# Variants of a minibinder against bacterial cytidine deaminase

Target, bacterial cytidine deaminase: MARALELARGALAAGEPPFGALVVAPDGAILAEATDEVNGRRDMTWHAEVGAVRRACAAAGPDLRGTTLYTTVEPCPMCFTAAWLARVSRVVFGCTMQEVTRATGGAQRELVVAAAWMNARSGAPLDLLGGVLGARCLELFRGR

Starting binder: QSPRDFARDVVKQVREAYAGLPGYKELIAKILKKNVKFFEELIKAEGGKDAEEYEQELEVYKEAFEEAKREAEQ

Here is the predicted structure of the unmutated complex.
């Protein structure tokens, strides 16, 4: 999680939304890292999580069983689906989308459908854990 | 929001996500047990300020797990 937070800080400094994500192999090796590149790529789908999954698939094949996705904010429906399709075994996140929406007064547009709700109905749930360094992840939205 | 508040939000999300599903009481307890285990491992691996935040979250997950466990056992 500390590395995902560093990536999110870098994204903020670069004029991107403060999102950071990485995919880690079972042995602890980092397979891929990404930040939001929505503004730089002019692509509203270029979220940190999607970028990390795409890069990890390119590096290790499309099947990511055994890996963990670390991300600063609860994955939105698009990002959760990307991790799920790639068969990521675990997703760990910091703060929730609802917390970000409250903290930004709605300025950060979030499709608030809980990742846990989708996971429960997926037919093949992955491990989903939240709250890790949540306060520090949420602080990045202060001042945006 | 405090670390406890973040953990409470996660517990609420978990409970809402499984509400009404078959066997939801046992599923909620299993998920919260994983959160307990994960934070226990984080505290062992980390020291200082991060460990204090993890311990506050762990307290919430332990309480929520015991509650869910009791509900599942009836």
């Amino acid at each position: 999680m500390a590395r995902a937070l560093e990536l999110a800080r870098g994204a903020l400094a670069a004029g991107e939304p403060p999102f950071g994500a990485l995919v880690v192999a079972p042995d602890g090796a980092i397979l891929a890292e990404a930040t939001d590149e929505v503004n730089g790529r002019r692509d509203m789908t270029w979220h940190a999580e999607v970028g990390a999954v795409r890069r990890a698939c390119a590096a290790a094949g499309p099947d990511l069983r055994g890996t963990t996705l670390y991300t600063t904010v609860e994955p939105c429906p698009m990002c959760f689906t990307a991790a799920w399709l790639a068969r990521v075994s675990r997703v760990v996140f910091g703060c929730t989308m609802q917390e970000v929406t409250r903290a930004t007064g709605g300025a950060q547009r979030e499709l608030v459908v809980a990742a846990a709700w989708m996971n429960a109905r997926s037919g093949a749930p992955l491990d989903l854990l939240g709250g890790v360094l949540g306060a520090r992840c949420l602080e990045l939205f202060r001042g945006r | 929001q405090s670390p406890r508040d973040f953990a409470r939000d996660v517990v609420k999300q978990v409970r809402e996500a499984y509400a009404g599903l078959p066997g939801y009481k046992e599923l909620i307890a299993k998920i919260l047990k994983k959160n307990v285990k994960f934070f226990e491992e984080l505290i062992k691996a980390e020291g200082g300020k991060d460990a204090e935040e993890y311990e506050q979250e762990l307290e919430v997950y332990k309480e929520a797990f015991e509650e869910a466990k009791r509900e599942a056992e009836q």

All structures and changes in binding described here were predicted by computation; none was measured.

## Design 1: N35F

In terms of predicted binding, N35F was a step backward from the starting binder. N35, in binder helix 2, had grazed target L128 and L129, whereas the variant could not be placed reliably. The phenyl ring may have been too bulky for this site.

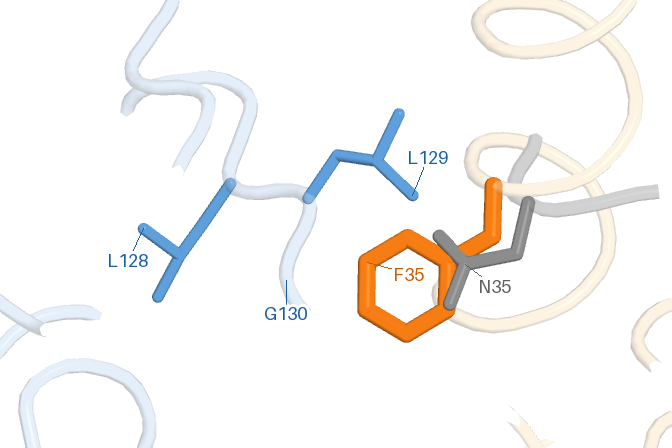
N35F near target L128, L129 and G130, with the old side chain gray, the new one orange and target residues blue. These views use one predicted model apiece and draw its polar contacts as dashes; some don't hold up in repeat predictions, and the text doesn't count them.

## Design 2: Q1M, A17L, F38Y and Y54F

Combining Q1M, A17L, F38Y and Y54F led to a loss of predicted affinity. Binder A17 had rested on target A116 and W117, F38 on target V92, L129 and V132, and Y54 on target L133, while Q1 was peripheral. No dependable complex emerged, and no single swap could be blamed.

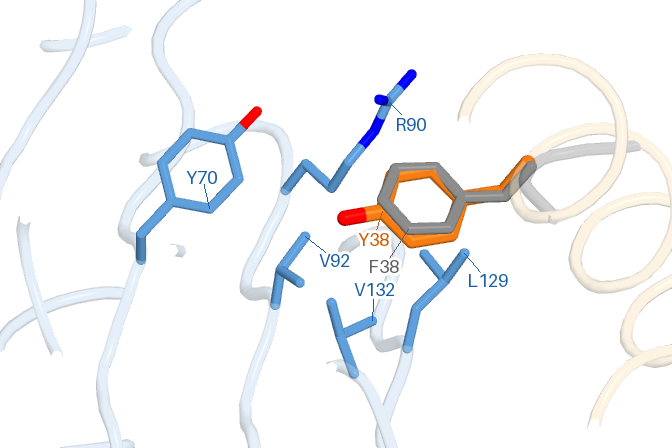
F38Y, overlaid on the earlier design's pose, near target Y70, R90, V92, L129 and V132.

## Design 3: D50Y

The D50Y mutant looked like a large improvement in predicted binding and became the current lead. This binder loop residue traded a salt bridge with target R136 for packing against target A2, L133 and R136. Binder F38 also reached target Y70 and R90, although some helix 1 contacts lapsed. Covering this partly nonpolar patch with a ring was probably worth more than the ion pair.

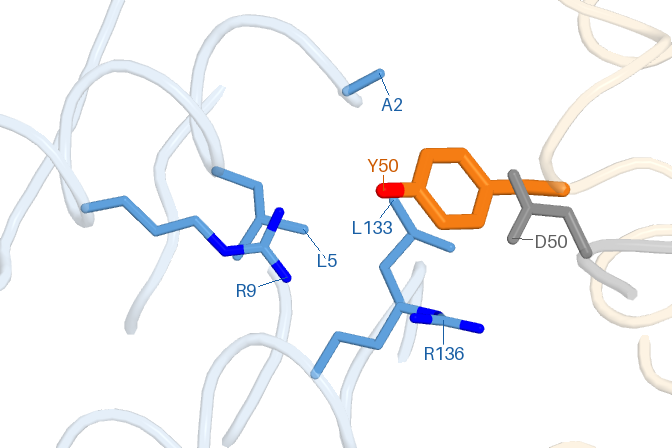
D50Y among target A2, L5, R9, L133 and R136.

## Design 4: Y50L

For the Y50L variant, modelled binding strength fell below that of the current lead. Leucine lost target A2 and only brushed L133 and R136, suggesting that hydrophobicity could not replace the ring's reach and flat face.

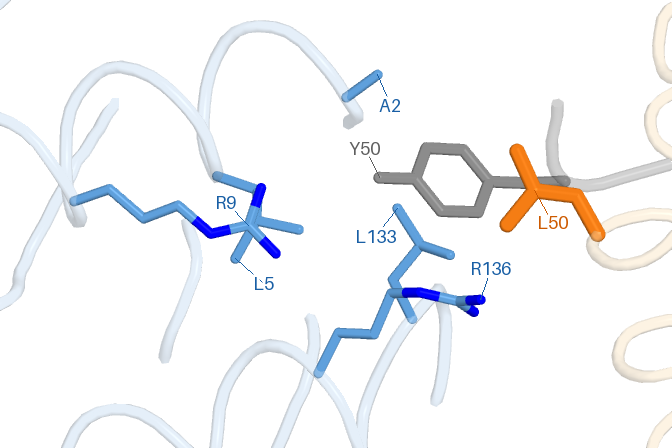
Y50L among target A2, L5, R9, L133 and R136.

## Design 5: Y18Q, K34A, F38R and Y50F

Judged against the current lead, Y18Q, K34A, F38R and Y50F together diminished predicted binding. Binder Q18 scarcely reached target A120, on which tyrosine had rested, and K34A removed a salt bridge to target D127. Binder R38 paired with that aspartate instead, but lay near the positive charge of target R90. Binder F50 retained target L133 and R136 but lost A2. Any of these changes could have contributed.

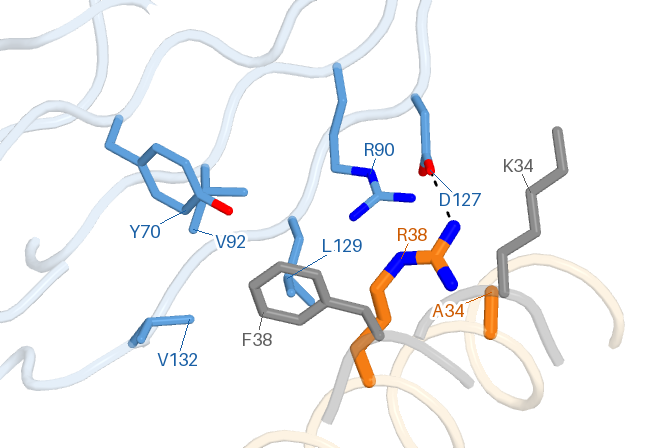
F38R and K34A near target Y70, R90, V92, D127, L129 and V132.

## Design 6: Y50I

In computed binding, Y50I was a large step backward from the current lead. Packing against target A2, L133 and R136 dwindled to glancing contact with the latter two. The shorter, β-branched side chain seemed poorly shaped to span the patch.

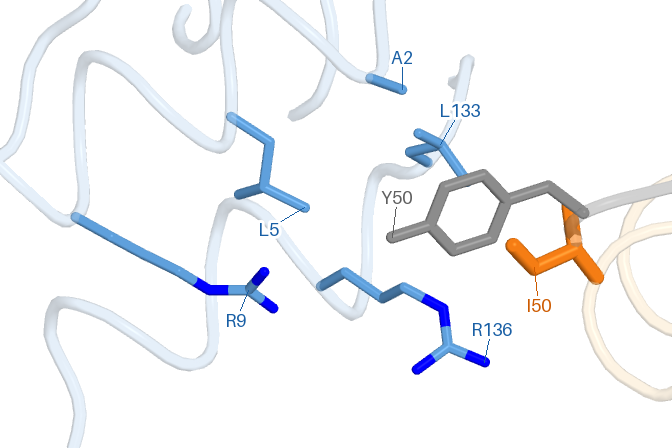
Y50I among target A2, L5, R9, L133 and R136.

## Design 7: N35L

The N35L swap brought a large loss of predicted affinity. In the current lead, N35 lay against target L129; with leucine, the binding mode was uncertain. Together with N35F, this suggested a preference for a small polar residue beside the target strand.

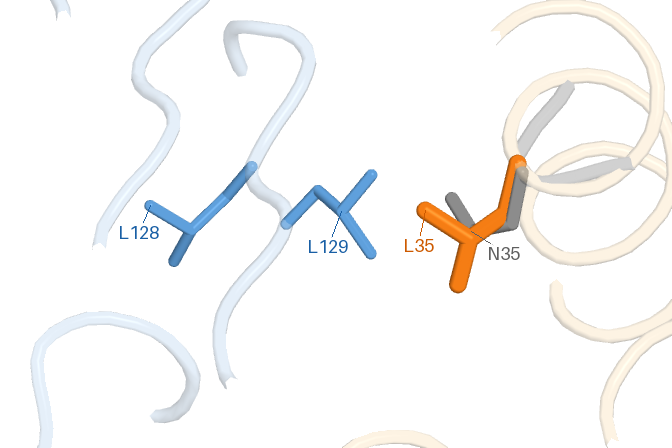
N35L, overlaid on the earlier design's pose, beside target L128 and L129.

## Design 8: E53Y

The E53Y mutant looked like a step backward from the current lead in predicted binding. In binder helix 3, tyrosine replaced a salt bridge to target R136 with packing against target L133, A135 and R136 and a hydrogen bond to the A135 backbone. These additions apparently did not repay the lost charge pairing.

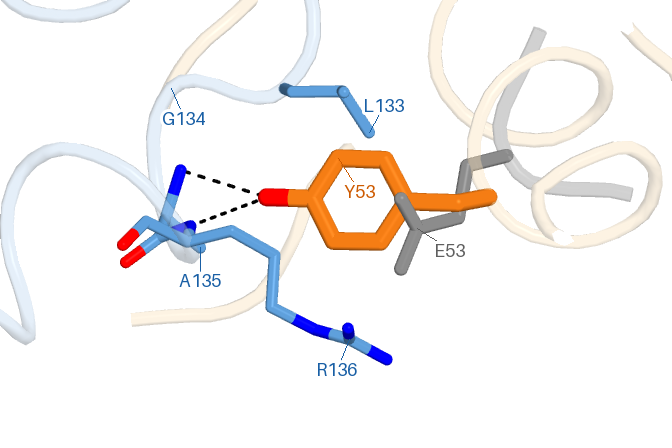
E53Y beside target L133, G134, A135 and R136.

## Design 9: L21I

For the L21I variant, expected binding strength stayed about the same, and the current lead was retained. This binder loop leucine had skimmed target A120 and R121, and isoleucine skimmed only A120, so there was probably little at stake.

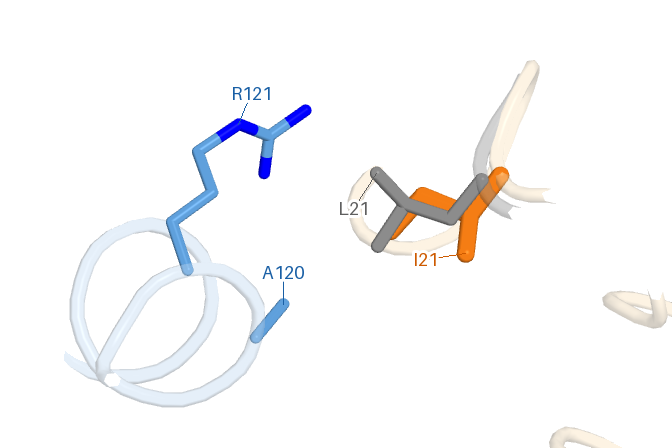
L21I near target A120 and R121.

## Design 10: Y50R

Compared with the current lead, Y50R greatly diminished predicted binding. Tyrosine had spanned target A2, L133 and R136, but the variant had no reliable bound arrangement. Repulsion from target R9 and R136 may have compounded the loss of the ring.

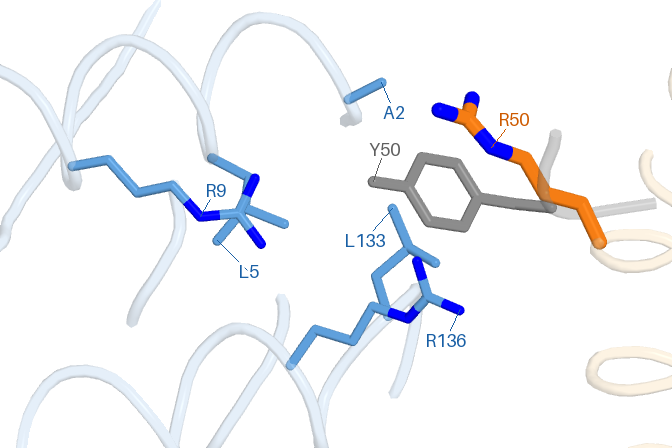
Y50R among target A2, L5, R9, L133 and R136.

## Design 11: Q1F

In terms of modelled binding, Q1F was a setback relative to the current lead. The binder's first residue went from grazing target E99 and A135 to grazing target A135, L138 and R142. These marginal contacts did not explain the decline.

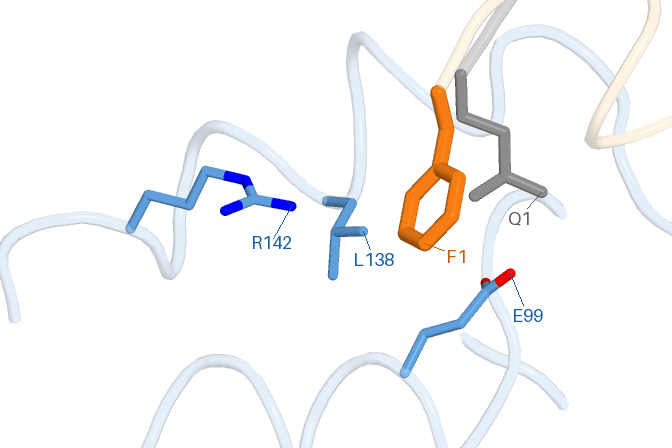
Q1F near target E99, L138 and R142.

## Design 12: V10L, F39A, E46Q and Y54F

Together, V10L, F39A, E46Q and Y54F produced a large loss of predicted affinity. In the current lead, V10 sat against target G130, F39 against target L129 and V132, and Y54 against target L133, while E46 hydrogen-bonded to the target backbone at M1 and A2. The variant could not be positioned with confidence. Crowding from V10L and lost packing from F39A were plausible causes, but neither was isolated.

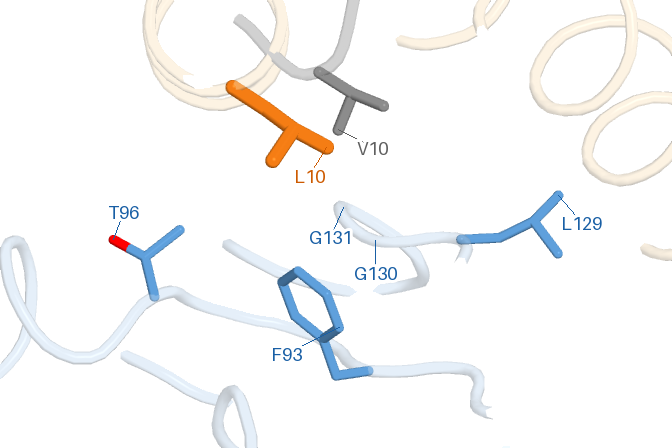
V10L near target F93, T96, L129, G130 and G131.

## Design 13: Y54I

The Y54I mutant emerged as a large improvement in predicted binding and became the current lead, retaining D50Y. Both side chains lay against target L133, so the local contacts did not explain the gain. Elsewhere, binder F6 left target G131 and gained target C95, E99 and L138, hinting that the helices had settled differently.

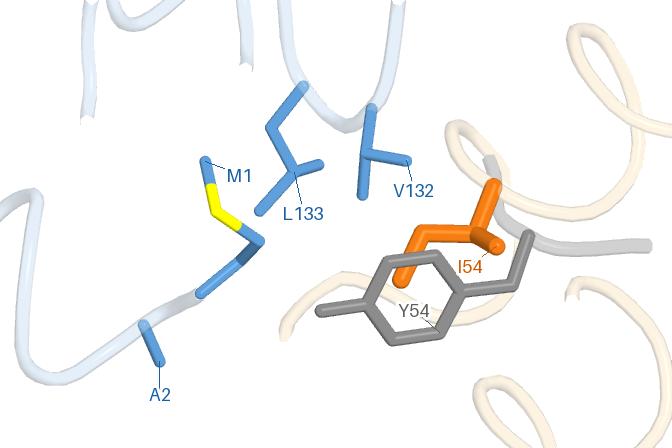
Y54I near target M1, A2, V132 and L133.

## Design 14: F39D

For the F39D variant, computed binding strength dropped far below that of the current lead. Binder F39 had covered target L129 and V132, and with aspartate no trustworthy complex was obtained. Burying a carboxylate against these nonpolar residues was probably costly.

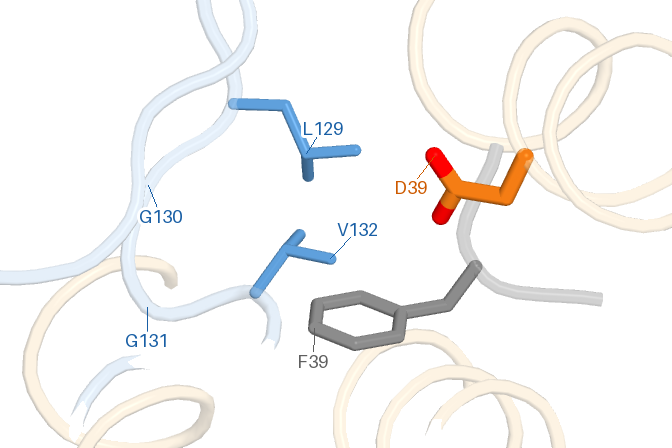
F39D beside target L129, G130, G131 and V132.

## Design 15: L21V

Judged against the current lead, L21V made little difference to predicted binding and was not kept. A faint contact with target R121 gave way to no persistent contact, again suggesting a peripheral role for this position.

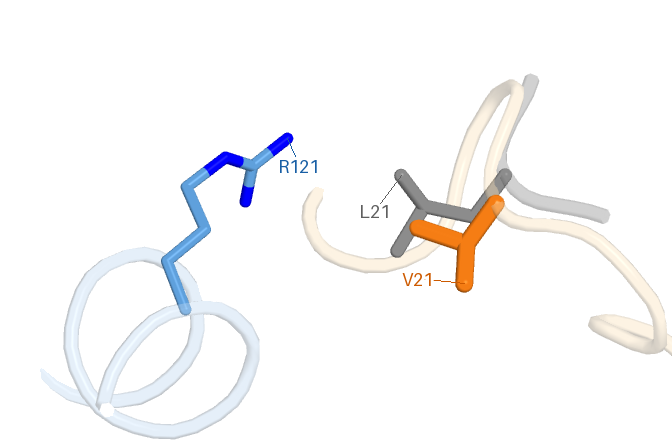
L21V near target R121.

## Design 16: F6T

In predicted binding, F6T was neither a clear gain nor a clear loss, and the current lead stood. In binder helix 1, threonine kept target C95, E99 and G134, lost A135 and L138, and added packing with target G131 and a hydrogen bond to E99. The new interactions may have offset the smaller nonpolar surface.

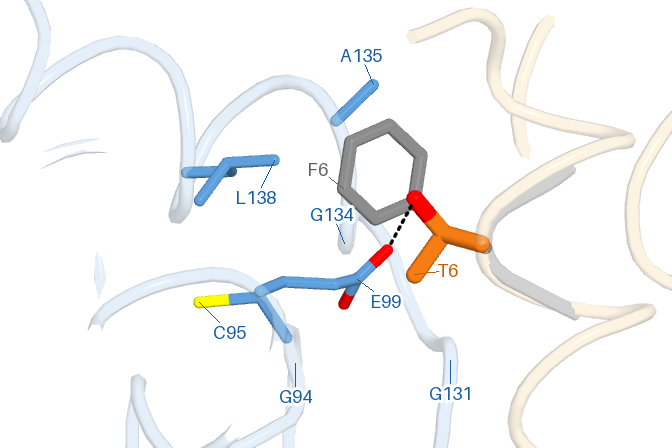
F6T among target C95, E99, G131, G134, A135 and L138.

## Design 17: F38M

The F38M swap gave a gain in predicted affinity and joined D50Y and Y54I in the current lead. Methionine met target R90, D127 and L129, as phenylalanine had, while binder N35 gained a hydrogen bond to the backbone of target L128. The flexible side chain may have let helix 2 fit the target strand more closely.

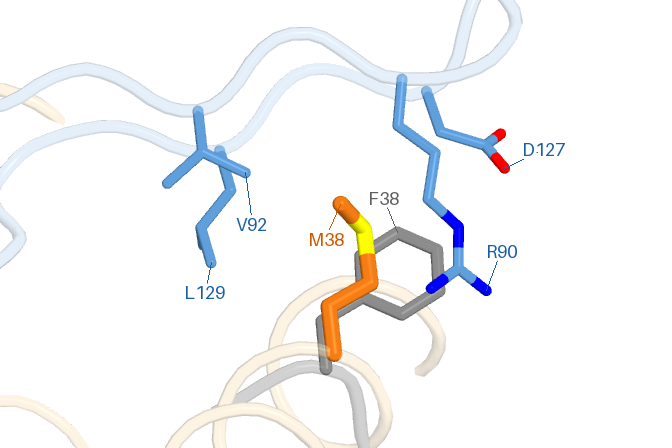
F38M near target R90, V92, D127 and L129.

## Design 18: A7V, F39V, E53D and I54Y

The mutant carrying A7V, F39V, E53D and I54Y looked like an improvement in predicted binding and replaced the current lead. Binder V7 nestled against target G131, which alanine had hardly reached. Binder V39 kept target L129 but released V132, which the restored Y54 now contacted along with target L133. Binder D53 preserved the packing and the salt bridge to target R136. A smaller residue 39 may have made room for tyrosine, but no swap could be credited individually.

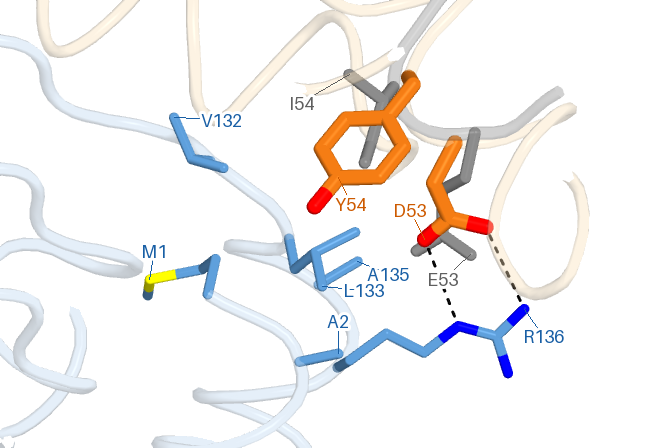
E53D and I54Y near target M1, A2, V132, L133, A135 and R136.

## The best design and what the predictions favored

Design 18 was the best overall, with far stronger predicted binding than the start, from which it differed by A7V, F38M, F39V, D50Y and E53D.

Final binder: QSPRDFVRDVVKQVREAYAGLPGYKELIAKILKKNVKMVEELIKAEGGKYAEDYEQELEVYKEAFEEAKREAEQ

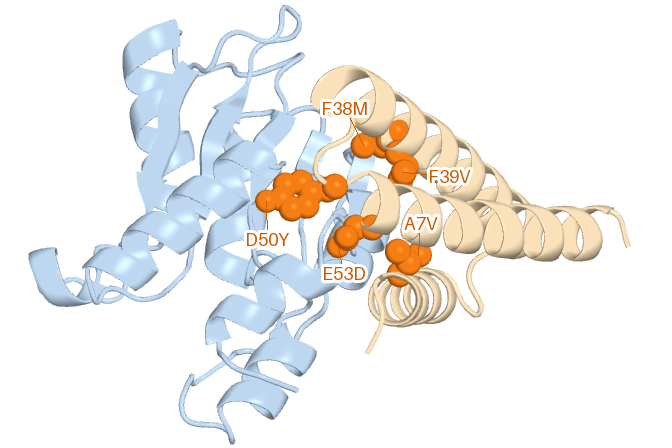
The final complex, with the target pale blue, the binder pale orange and side chains that differ from the start as orange spheres.

The predictions favored tyrosine at binder position 50, where it finally covered target A2, L5, L133 and R136 and hydrogen-bonded to target R9, together with an acidic residue at 53 to pair with target R136. Along target D127 to L129, they favored a small polar asparagine at binder position 35, a flexible methionine at 38 and a nonpolar residue at 39, with binder K34 supplying a salt bridge. Position 54 appeared to depend on its neighbors: isoleucine far outperformed tyrosine as a single swap, yet the best combination contained tyrosine.

In binder helix 1, compact valines at 7 and 10 lay against target G131 and G130, respectively, and position 6 accepted phenylalanine or threonine. Loop position 21 tolerated either aliphatic swap. The predictions argued against leucine, isoleucine or a charged residue at binder position 50, larger hydrophobic residues at 35, aspartate at 39, and aromatic replacements at 1 and 53.